# Tuning an antibody Fv against a bacterial transcriptional regulator

The target is the bacterial anaerobic benzoate catabolism transcriptional regulator, or possibly one domain of it.

Target sequence: MSIESKSILDIFARNVKKRRNELGISQEKLAELSGLHRTYIGMIERSEKNITLLNIQKISKALNVEISTLLKEE

Starting Fv, with heavy and light chains each numbered sequentially: VH: QVQLVQSGAEVKKPGASVKVSCKASGYTFDEHAMHWVRQAPGQGLEWMGRILPDDGDTKYAPRLQDRVTMTRDTSTSTVYMELSSLRSEDTAVYYCARLADSGDGFIYYWGQGTTVTVSS VL: DVVMTQSPLSLPVTLGQPASISCKSSQSLLLVKDVIVLNWFQQRPGQSPRRLIYEVSKRDSGVPDRFSGSGSGTDFTLKISRVEAEDVGVYYCMQILPSPVTFGQGTRLEIK

A model of the two together, with the target as the first chain:
Amino acid sequence: MSIESKSILDIFARNVKKRRNELGISQEKLAELSGLHRTYIGMIERSEKNITLLNIQKISKALNVEISTLLKEE
Amino acid sequence: QVQLVQSGAEVKKPGASVKVSCKASGYTFDEHAMHWVRQAPGQGLEWMGRILPDDGDTKYAPRLQDRVTMTRDTSTSTVYMELSSLRSEDTAVYYCARLADSGDGFIYYWGQGTTVTVSS
Amino acid sequence: DVVMTQSPLSLPVTLGQPASISCKSSQSLLLVKDVIVLNWFQQRPGQSPRRLIYEVSKRDSGVPDRFSGSGSGTDFTLKISRVEAEDVGVYYCMQILPSPVTFGQGTRLEIK
């Protein structure tokens, strides 16, 4: 079993999931609010998609948080 | 089908601690925040904090943050809330709750409540 | 902290008559695309709270259609078109948009 380094995609995925769970919205609802496909949200939360900056902005607005909050490690 | 089953009532003396458990079933435990809310006799609802079961991340109400600790055991799908340095004002019914709902038709669920009585 | 203010705090109502409960938030609960994250809960005597309304006006599953919610910005209303005996209890509005989660003080509905 290898030791994986935390990537920016993993940080983003975790922060998106945390905030979505705080608000109590599903991946499908987040997709609706952000104007993205539900499968795309799923891929993001599994760290499977190299997300664009504009799509980060769409997600941050849908989650009512700053982009920086979604990108920082706590 | 979602169920939140809490541990039984507790009687404590001032200065003691209490640890209340909440066992979840009927949903994916790590996909939803678990909140704790208390209600003193004849009073309204007071939010105590929440835990994200995935990684154990917590946020606490500022009034309680130096006395409350929330933990979870993912193997048993159980969340714990511990309140220390108990005072008579902590006498309340304590609820675990899945308060957040996305509007996807998920039903928000509350545990049955755990009465904690703090008396000398 | 977002302060949620309910009025009235006590609401005696005659059976079969309408009831109206106000909730005001100290700041906007708007998220995006006119989605407002405001919930209403009912707590019957001796029971845990139960969600009635989410997103201002959407009824939860199994909630009778005599319950309706409305509002925008910071002003929200829960209405019961014809109060029944089973509606006795305390009603709370709740927000979760910024931490901490906050509730209104509660409105006690009683049959007079």

Every complex described here is a computed model, and every binding outcome is a prediction rather than a measurement.

## Step 1. Light chain, V to P at position 32

Think of V to P at light position 32 as a large upgrade to predicted binding. With valine in this CDR-L1 position, the Fv cannot be placed reliably on the target. With proline it settles, and the ring rests against the target's helical residues K61 and A62. Proline restricts the backbone, so it may hold the loop in a shape that suits this surface. The variant becomes the best design so far.

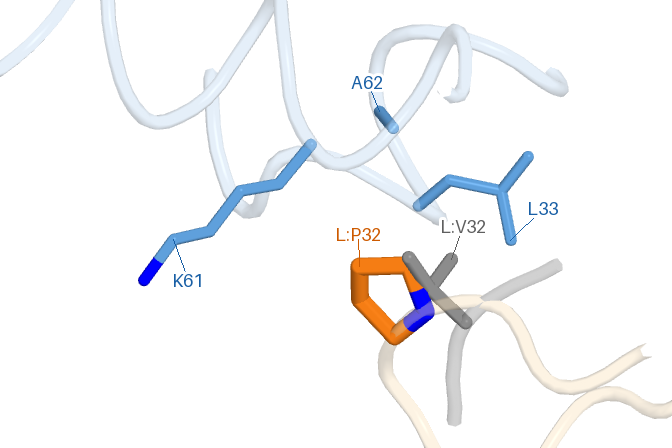
Light V to P at position 32 beside target L33, K61 and A62, with the old side chain gray, the new one orange and target residues blue. Only one of the repeated predictions is pictured each time, with dashes for its possible hydrogen bonds; only those that persist from model to model count as bonds in the text.

## Step 2. Heavy chain, A to G at position 33

What happens to predicted binding with A to G at heavy position 33 is that it goes down. In CDR-H1, alanine grazes target N21 and E22, whereas glycine grazes only N21. Heavy A100 also loses its contact with target G24. Removing the methyl group probably leaves a small gap or loosens the loop, and alanine stays.

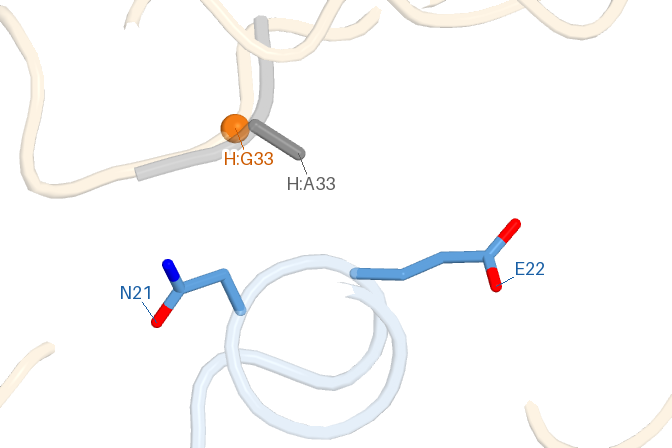
Heavy A to G at position 33, with target N21 and E22.

## Step 3. Heavy chain, F to G at position 106

F to G at heavy position 106: modeled binding improves over the best design so far. The CDR-H3 phenylalanine lies against target I25 and S26, while glycine makes no lasting contact at this stage. Losing contacts does not itself explain a gain, but perhaps the bulky ring keeps the loop from seating well. Glycine is carried forward.

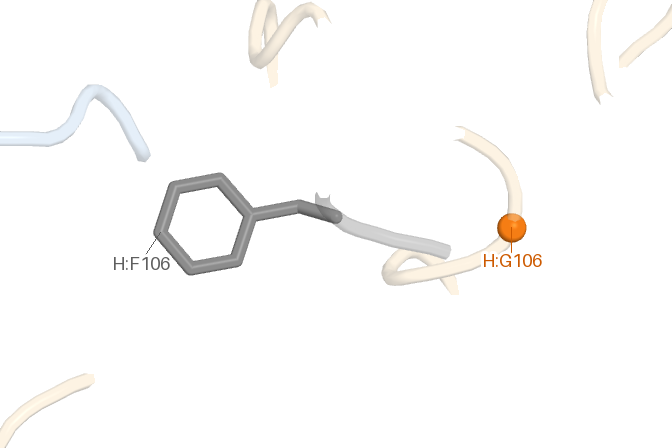
Heavy F to G at position 106, with the earlier binder laid onto the variant's pose and no target residue near enough to draw.

## Step 4. Light chain, P to I at position 32

With P to I introduced at light position 32, predicted affinity falls sharply. Proline sits against target K61 and A62, but the isoleucine variant has no dependable placement. Isoleucine and valine are both hydrophobic and both fare poorly here, which suggests that proline's ring shape or backbone restraint matters more than greasiness. Proline stays.

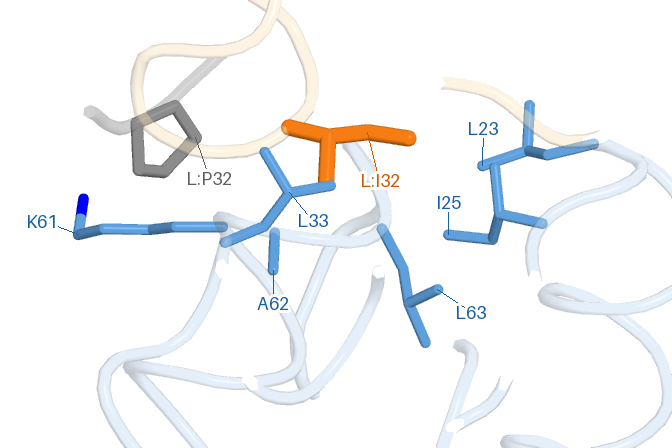
Light P to I at position 32, laid onto the earlier pose, with target residues including L33, K61 and A62.

## Step 5. Heavy chain, L to Q at position 52

The expectation is that L to Q at heavy position 52 weakens binding. This CDR-H2 leucine leans on target K18 and E22, whose charged tips sit on nonpolar stems. Glutamine trades that packing for a hydrogen bond to the K18 backbone. The bond apparently does not repay the loss, and leucine stays.

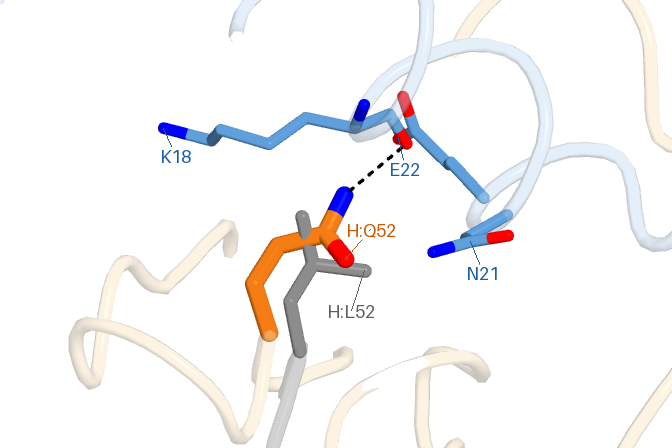
Heavy L to Q at position 52, with target K18, N21 and E22.

## Step 6. Light chain, P to Y at position 98

Think of P to Y at light position 98 as an upgrade to computed binding. The CDR-L3 proline hardly reaches target N64, while tyrosine lies against this loop residue. The longer reach may help, as may freeing the backbone from proline. Tyrosine is carried forward.

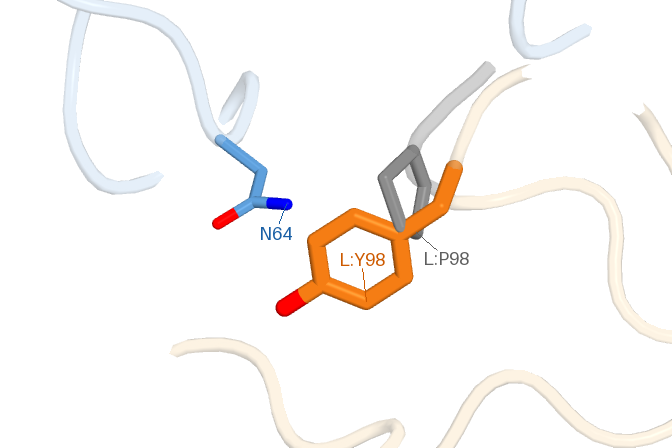
Light P to Y at position 98, with target N64.

## Step 7. Heavy chain, L to Y at position 52

What happens to predicted binding with L to Y at heavy position 52 is that it drops steeply. Tyrosine keeps the contact with target K18 but leaves E22 for N21, which it touches and hydrogen-bonds to. Heavy R50 also stops packing against E22. Meanwhile, target G24 gains a contact with heavy L99 and backbone hydrogen bonds with heavy D104 and G105.

Notice that new contacts need not mean a better design. Both replacements at position 52 give up E22 and add a polar group, so leucine's compact nonpolar shape may simply fit this helix better. It stays.

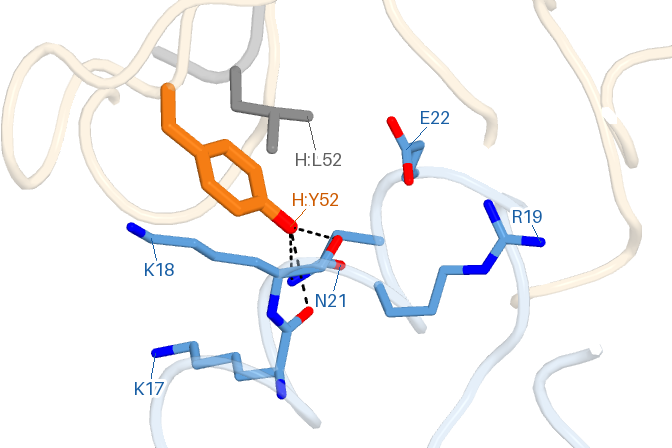
Heavy L to Y at position 52, with target K17, K18, R19, N21 and E22.

## Step 8. Heavy chain, E to D at position 31

E to D at heavy position 31: modeled binding holds about steady against the best design so far. Either residue hydrogen-bonds through its CDR-H1 backbone to target N21. Aspartate adds a salt bridge to target K17, but heavy D55 loses its bridge to target R14. The changes plausibly cancel, and glutamate stays.

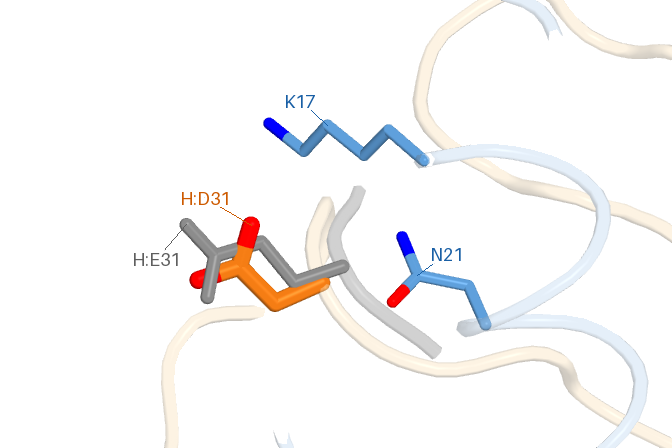
Heavy E to D at position 31, with target K17 and N21.

## Step 9. Heavy chain, L to P at position 99

With L to P introduced at heavy position 99, predicted affinity rises. Leucine has no persistent target contact, whereas proline nestles against target G24. Further along CDR-H3, heavy G103 and G105 form backbone-to-backbone hydrogen bonds with target S26 and G24, respectively.

CDR-H2 contacts change too. Heavy D57 gains a salt bridge to target K18, heavy R50 and L52 stop packing against target E22, and heavy D55 loses its bridge to target R14. Proline may shape CDR-H3 for pairing with the target loop well enough to outweigh those losses. It is carried forward.

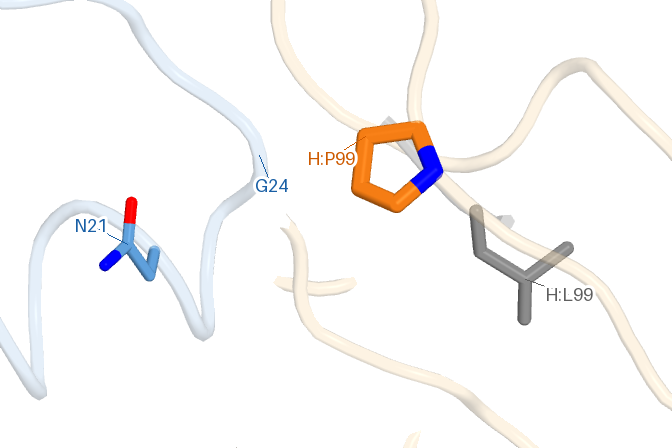
Heavy L to P at position 99 near target N21 and G24, with the earlier binder laid onto the variant's pose.

## Step 10. Light chain, L to D at position 97

The expectation is that L to D at light position 97 greatly weakens binding. This CDR-L3 leucine rests against target N64 while its backbone hydrogen-bonds to target R19. Aspartate keeps that bond and adds a backbone bond to N64, but loses the packing. A new salt bridge from heavy D54 to target K17 does not compensate. A likely cost is stripping water from a charge placed where a nonpolar group fits. Leucine stays.

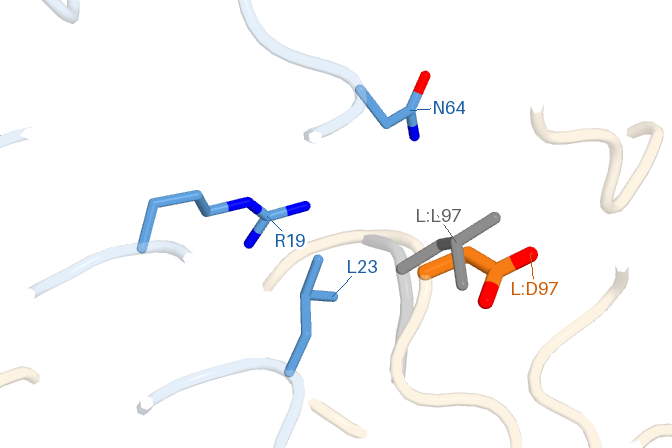
Light L to D at position 97, with target R19, L23 and N64.

## Step 11. Heavy chain, E to H at position 31

Think of E to H at heavy position 31 as roughly neutral for predicted binding. In the best design so far, glutamate only brushes target N21, and histidine does the same. So marginal a contact probably places few demands on the side chain. Glutamate stays.

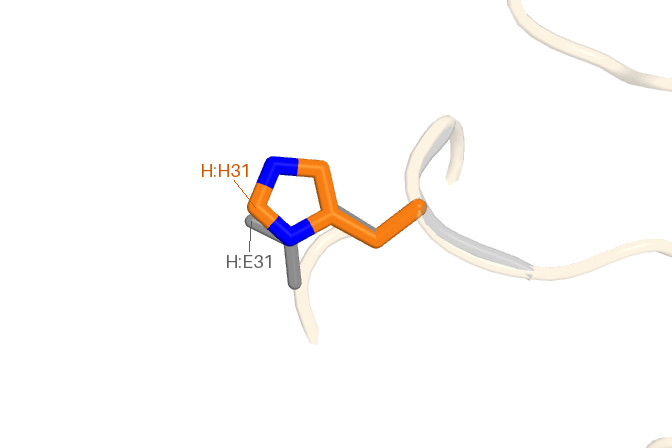
Heavy E to H at position 31, with no target residue near enough to draw.

## Step 12. Heavy chain, G to T at position 103

What happens to computed binding with G to T at heavy position 103 is that it goes down. Threonine preserves this CDR-H3 glycine's backbone pairing with target S26, adds hydrogen bonds to that residue and presses against I25 and S26. Heavy D54 also gains a salt bridge to target K17. These contacts do not explain the decline, though a branched side chain might strain a turn that glycine adopts easily. Glycine stays.

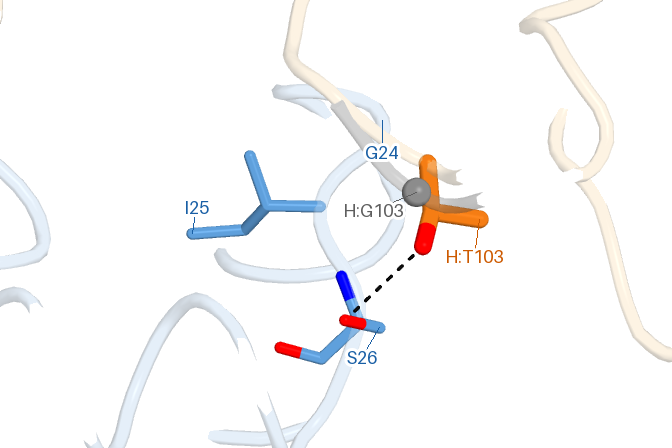
Heavy G to T at position 103, with target G24, I25 and S26.

## Step 13. Heavy chain, D to Y at position 55

D to Y at heavy position 55: predicted binding is about level with the best design so far. CDR-H2 gives up a salt bridge to target K18 and instead lays tyrosine against target R14. Aromatic rings often sit well on arginine, so this may be an even trade. Aspartate stays.

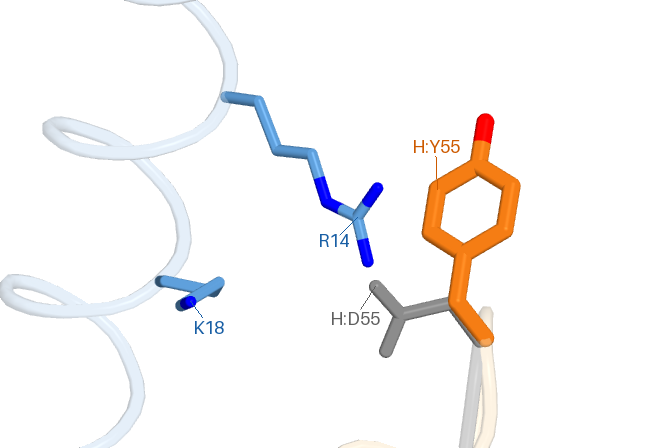
Heavy D to Y at position 55, with target R14 and K18.

## Step 14. Heavy chain, G to R at position 105

With G to R introduced at heavy position 105, modeled affinity plunges. The CDR-H3 glycine pairs its backbone with that of target G24, while the arginine variant finds no reliable pose. Such a close approach probably leaves no room for a long, charged side chain. Glycine stays.

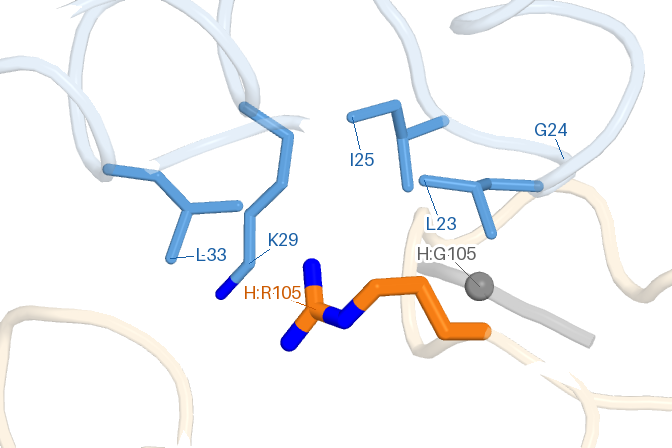
Heavy G to R at position 105, with target L23, G24, I25, K29 and L33.

## Step 15. Light chain, V to A at position 56

The expectation is that V to A at light position 56 leaves binding about unchanged. Neither residue keeps contact with the target from this CDR-L2 position. Elsewhere, heavy D54 gains a salt bridge to target K17 and light Y98 loses its packing against target N64, with little apparent net effect. Valine stays.

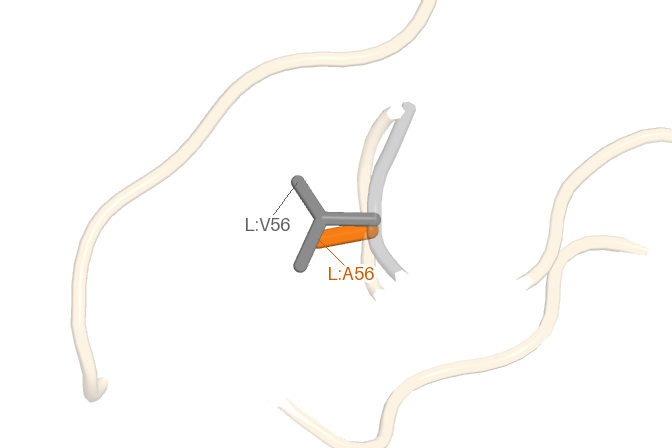
Light V to A at position 56, with no target residue near enough to draw.

## Step 16. Light chain, Y to R at position 98

Think of Y to R at light position 98 as an essentially neutral mutation for predicted binding. Arginine only skims target N64, where tyrosine sits snugly, and light E55 comes near the like-charged target E32. Since the packing seems dispensable, the gain in step 6 may owe more to replacing proline than to the aromatic ring. Tyrosine stays.

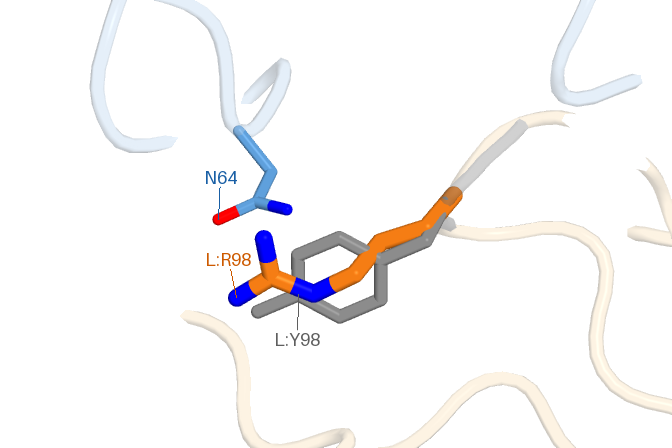
Light Y to R at position 98, with target N64.

## Step 17. Light chain, V to I at position 37

What happens to modeled binding with V to I at light position 37 is that it stays about the same. The CDR-L1 valine makes no sustained contact, and the longer isoleucine just reaches target I25. Light E55 again approaches target E32. Neither change appears to count for much, and valine stays.

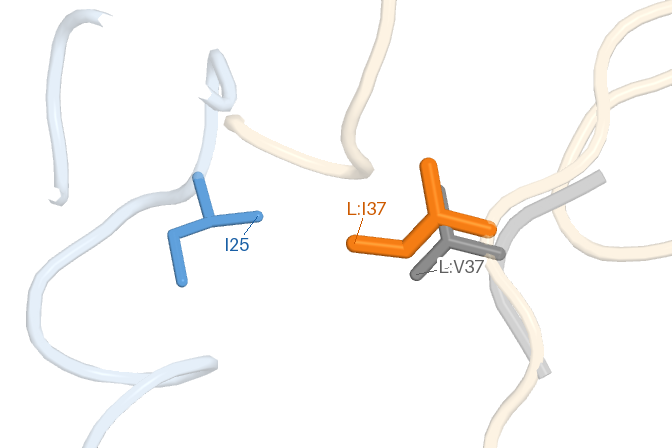
Light V to I at position 37, with target I25.

## What this target wants from a binder

The best design overall combines light V to P at position 32 and P to Y at position 98 with heavy L to P at position 99 and F to G at position 106. Its interface is modeled with confidence, and its predicted binding is far better than that of the starting Fv.

Final sequence: VH: QVQLVQSGAEVKKPGASVKVSCKASGYTFDEHAMHWVRQAPGQGLEWMGRILPDDGDTKYAPRLQDRVTMTRDTSTSTVYMELSSLRSEDTAVYYCARPADSGDGGIYYWGQGTTVTVSS VL: DVVMTQSPLSLPVTLGQPASISCKSSQSLLLPKDVIVLNWFQQRPGQSPRRLIYEVSKRDSGVPDRFSGSGSGTDFTLKISRVEAEDVGVYYCMQILYSPVTFGQGTRLEIK

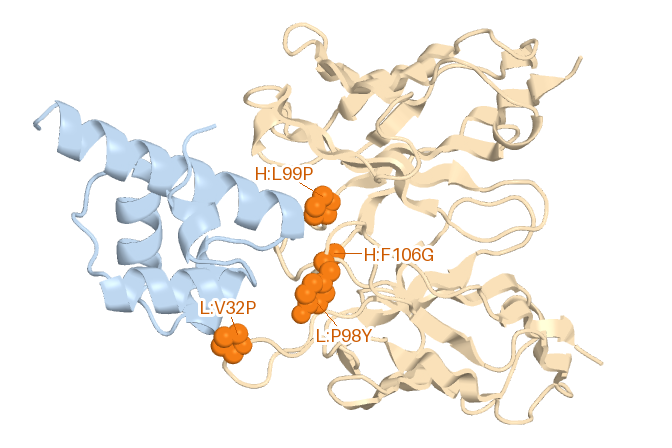
The whole final complex, with the target pale blue, the binder pale orange and side chains that differ from the start as orange spheres.

In CDR-H3, the predictions favor a backbone that can lie close to the target. Heavy P99 sits against target G24, while heavy G103, G105 and G106 pair with the backbones of target S26, G24 and L23, respectively.

In CDR-H2, they favor leucine at heavy position 52 against target K18, surrounded by complementary charges. Heavy D55 and D57 form salt bridges with target K18, and heavy R50 and K59 with target E22. Of these charged residues only D55 is tested, and tyrosine serves about as well.

On the light chain, they favor proline at position 32 against target K61 and A62, and leucine at position 97 against target N64. Light position 98 accepts tyrosine or arginine. Light L31, K33 and V35 cover target L33, and light I96 meets target L23, though no step tests these contacts.

The predictions argue against larger side chains at the three CDR-H3 glycines, valine or isoleucine at light 32, aspartate at light 97, glutamine or tyrosine at heavy 52, and glycine at heavy 33. Taken together, they seem to favor loop shape and well-fitted nonpolar contacts over extra hydrogen bonds.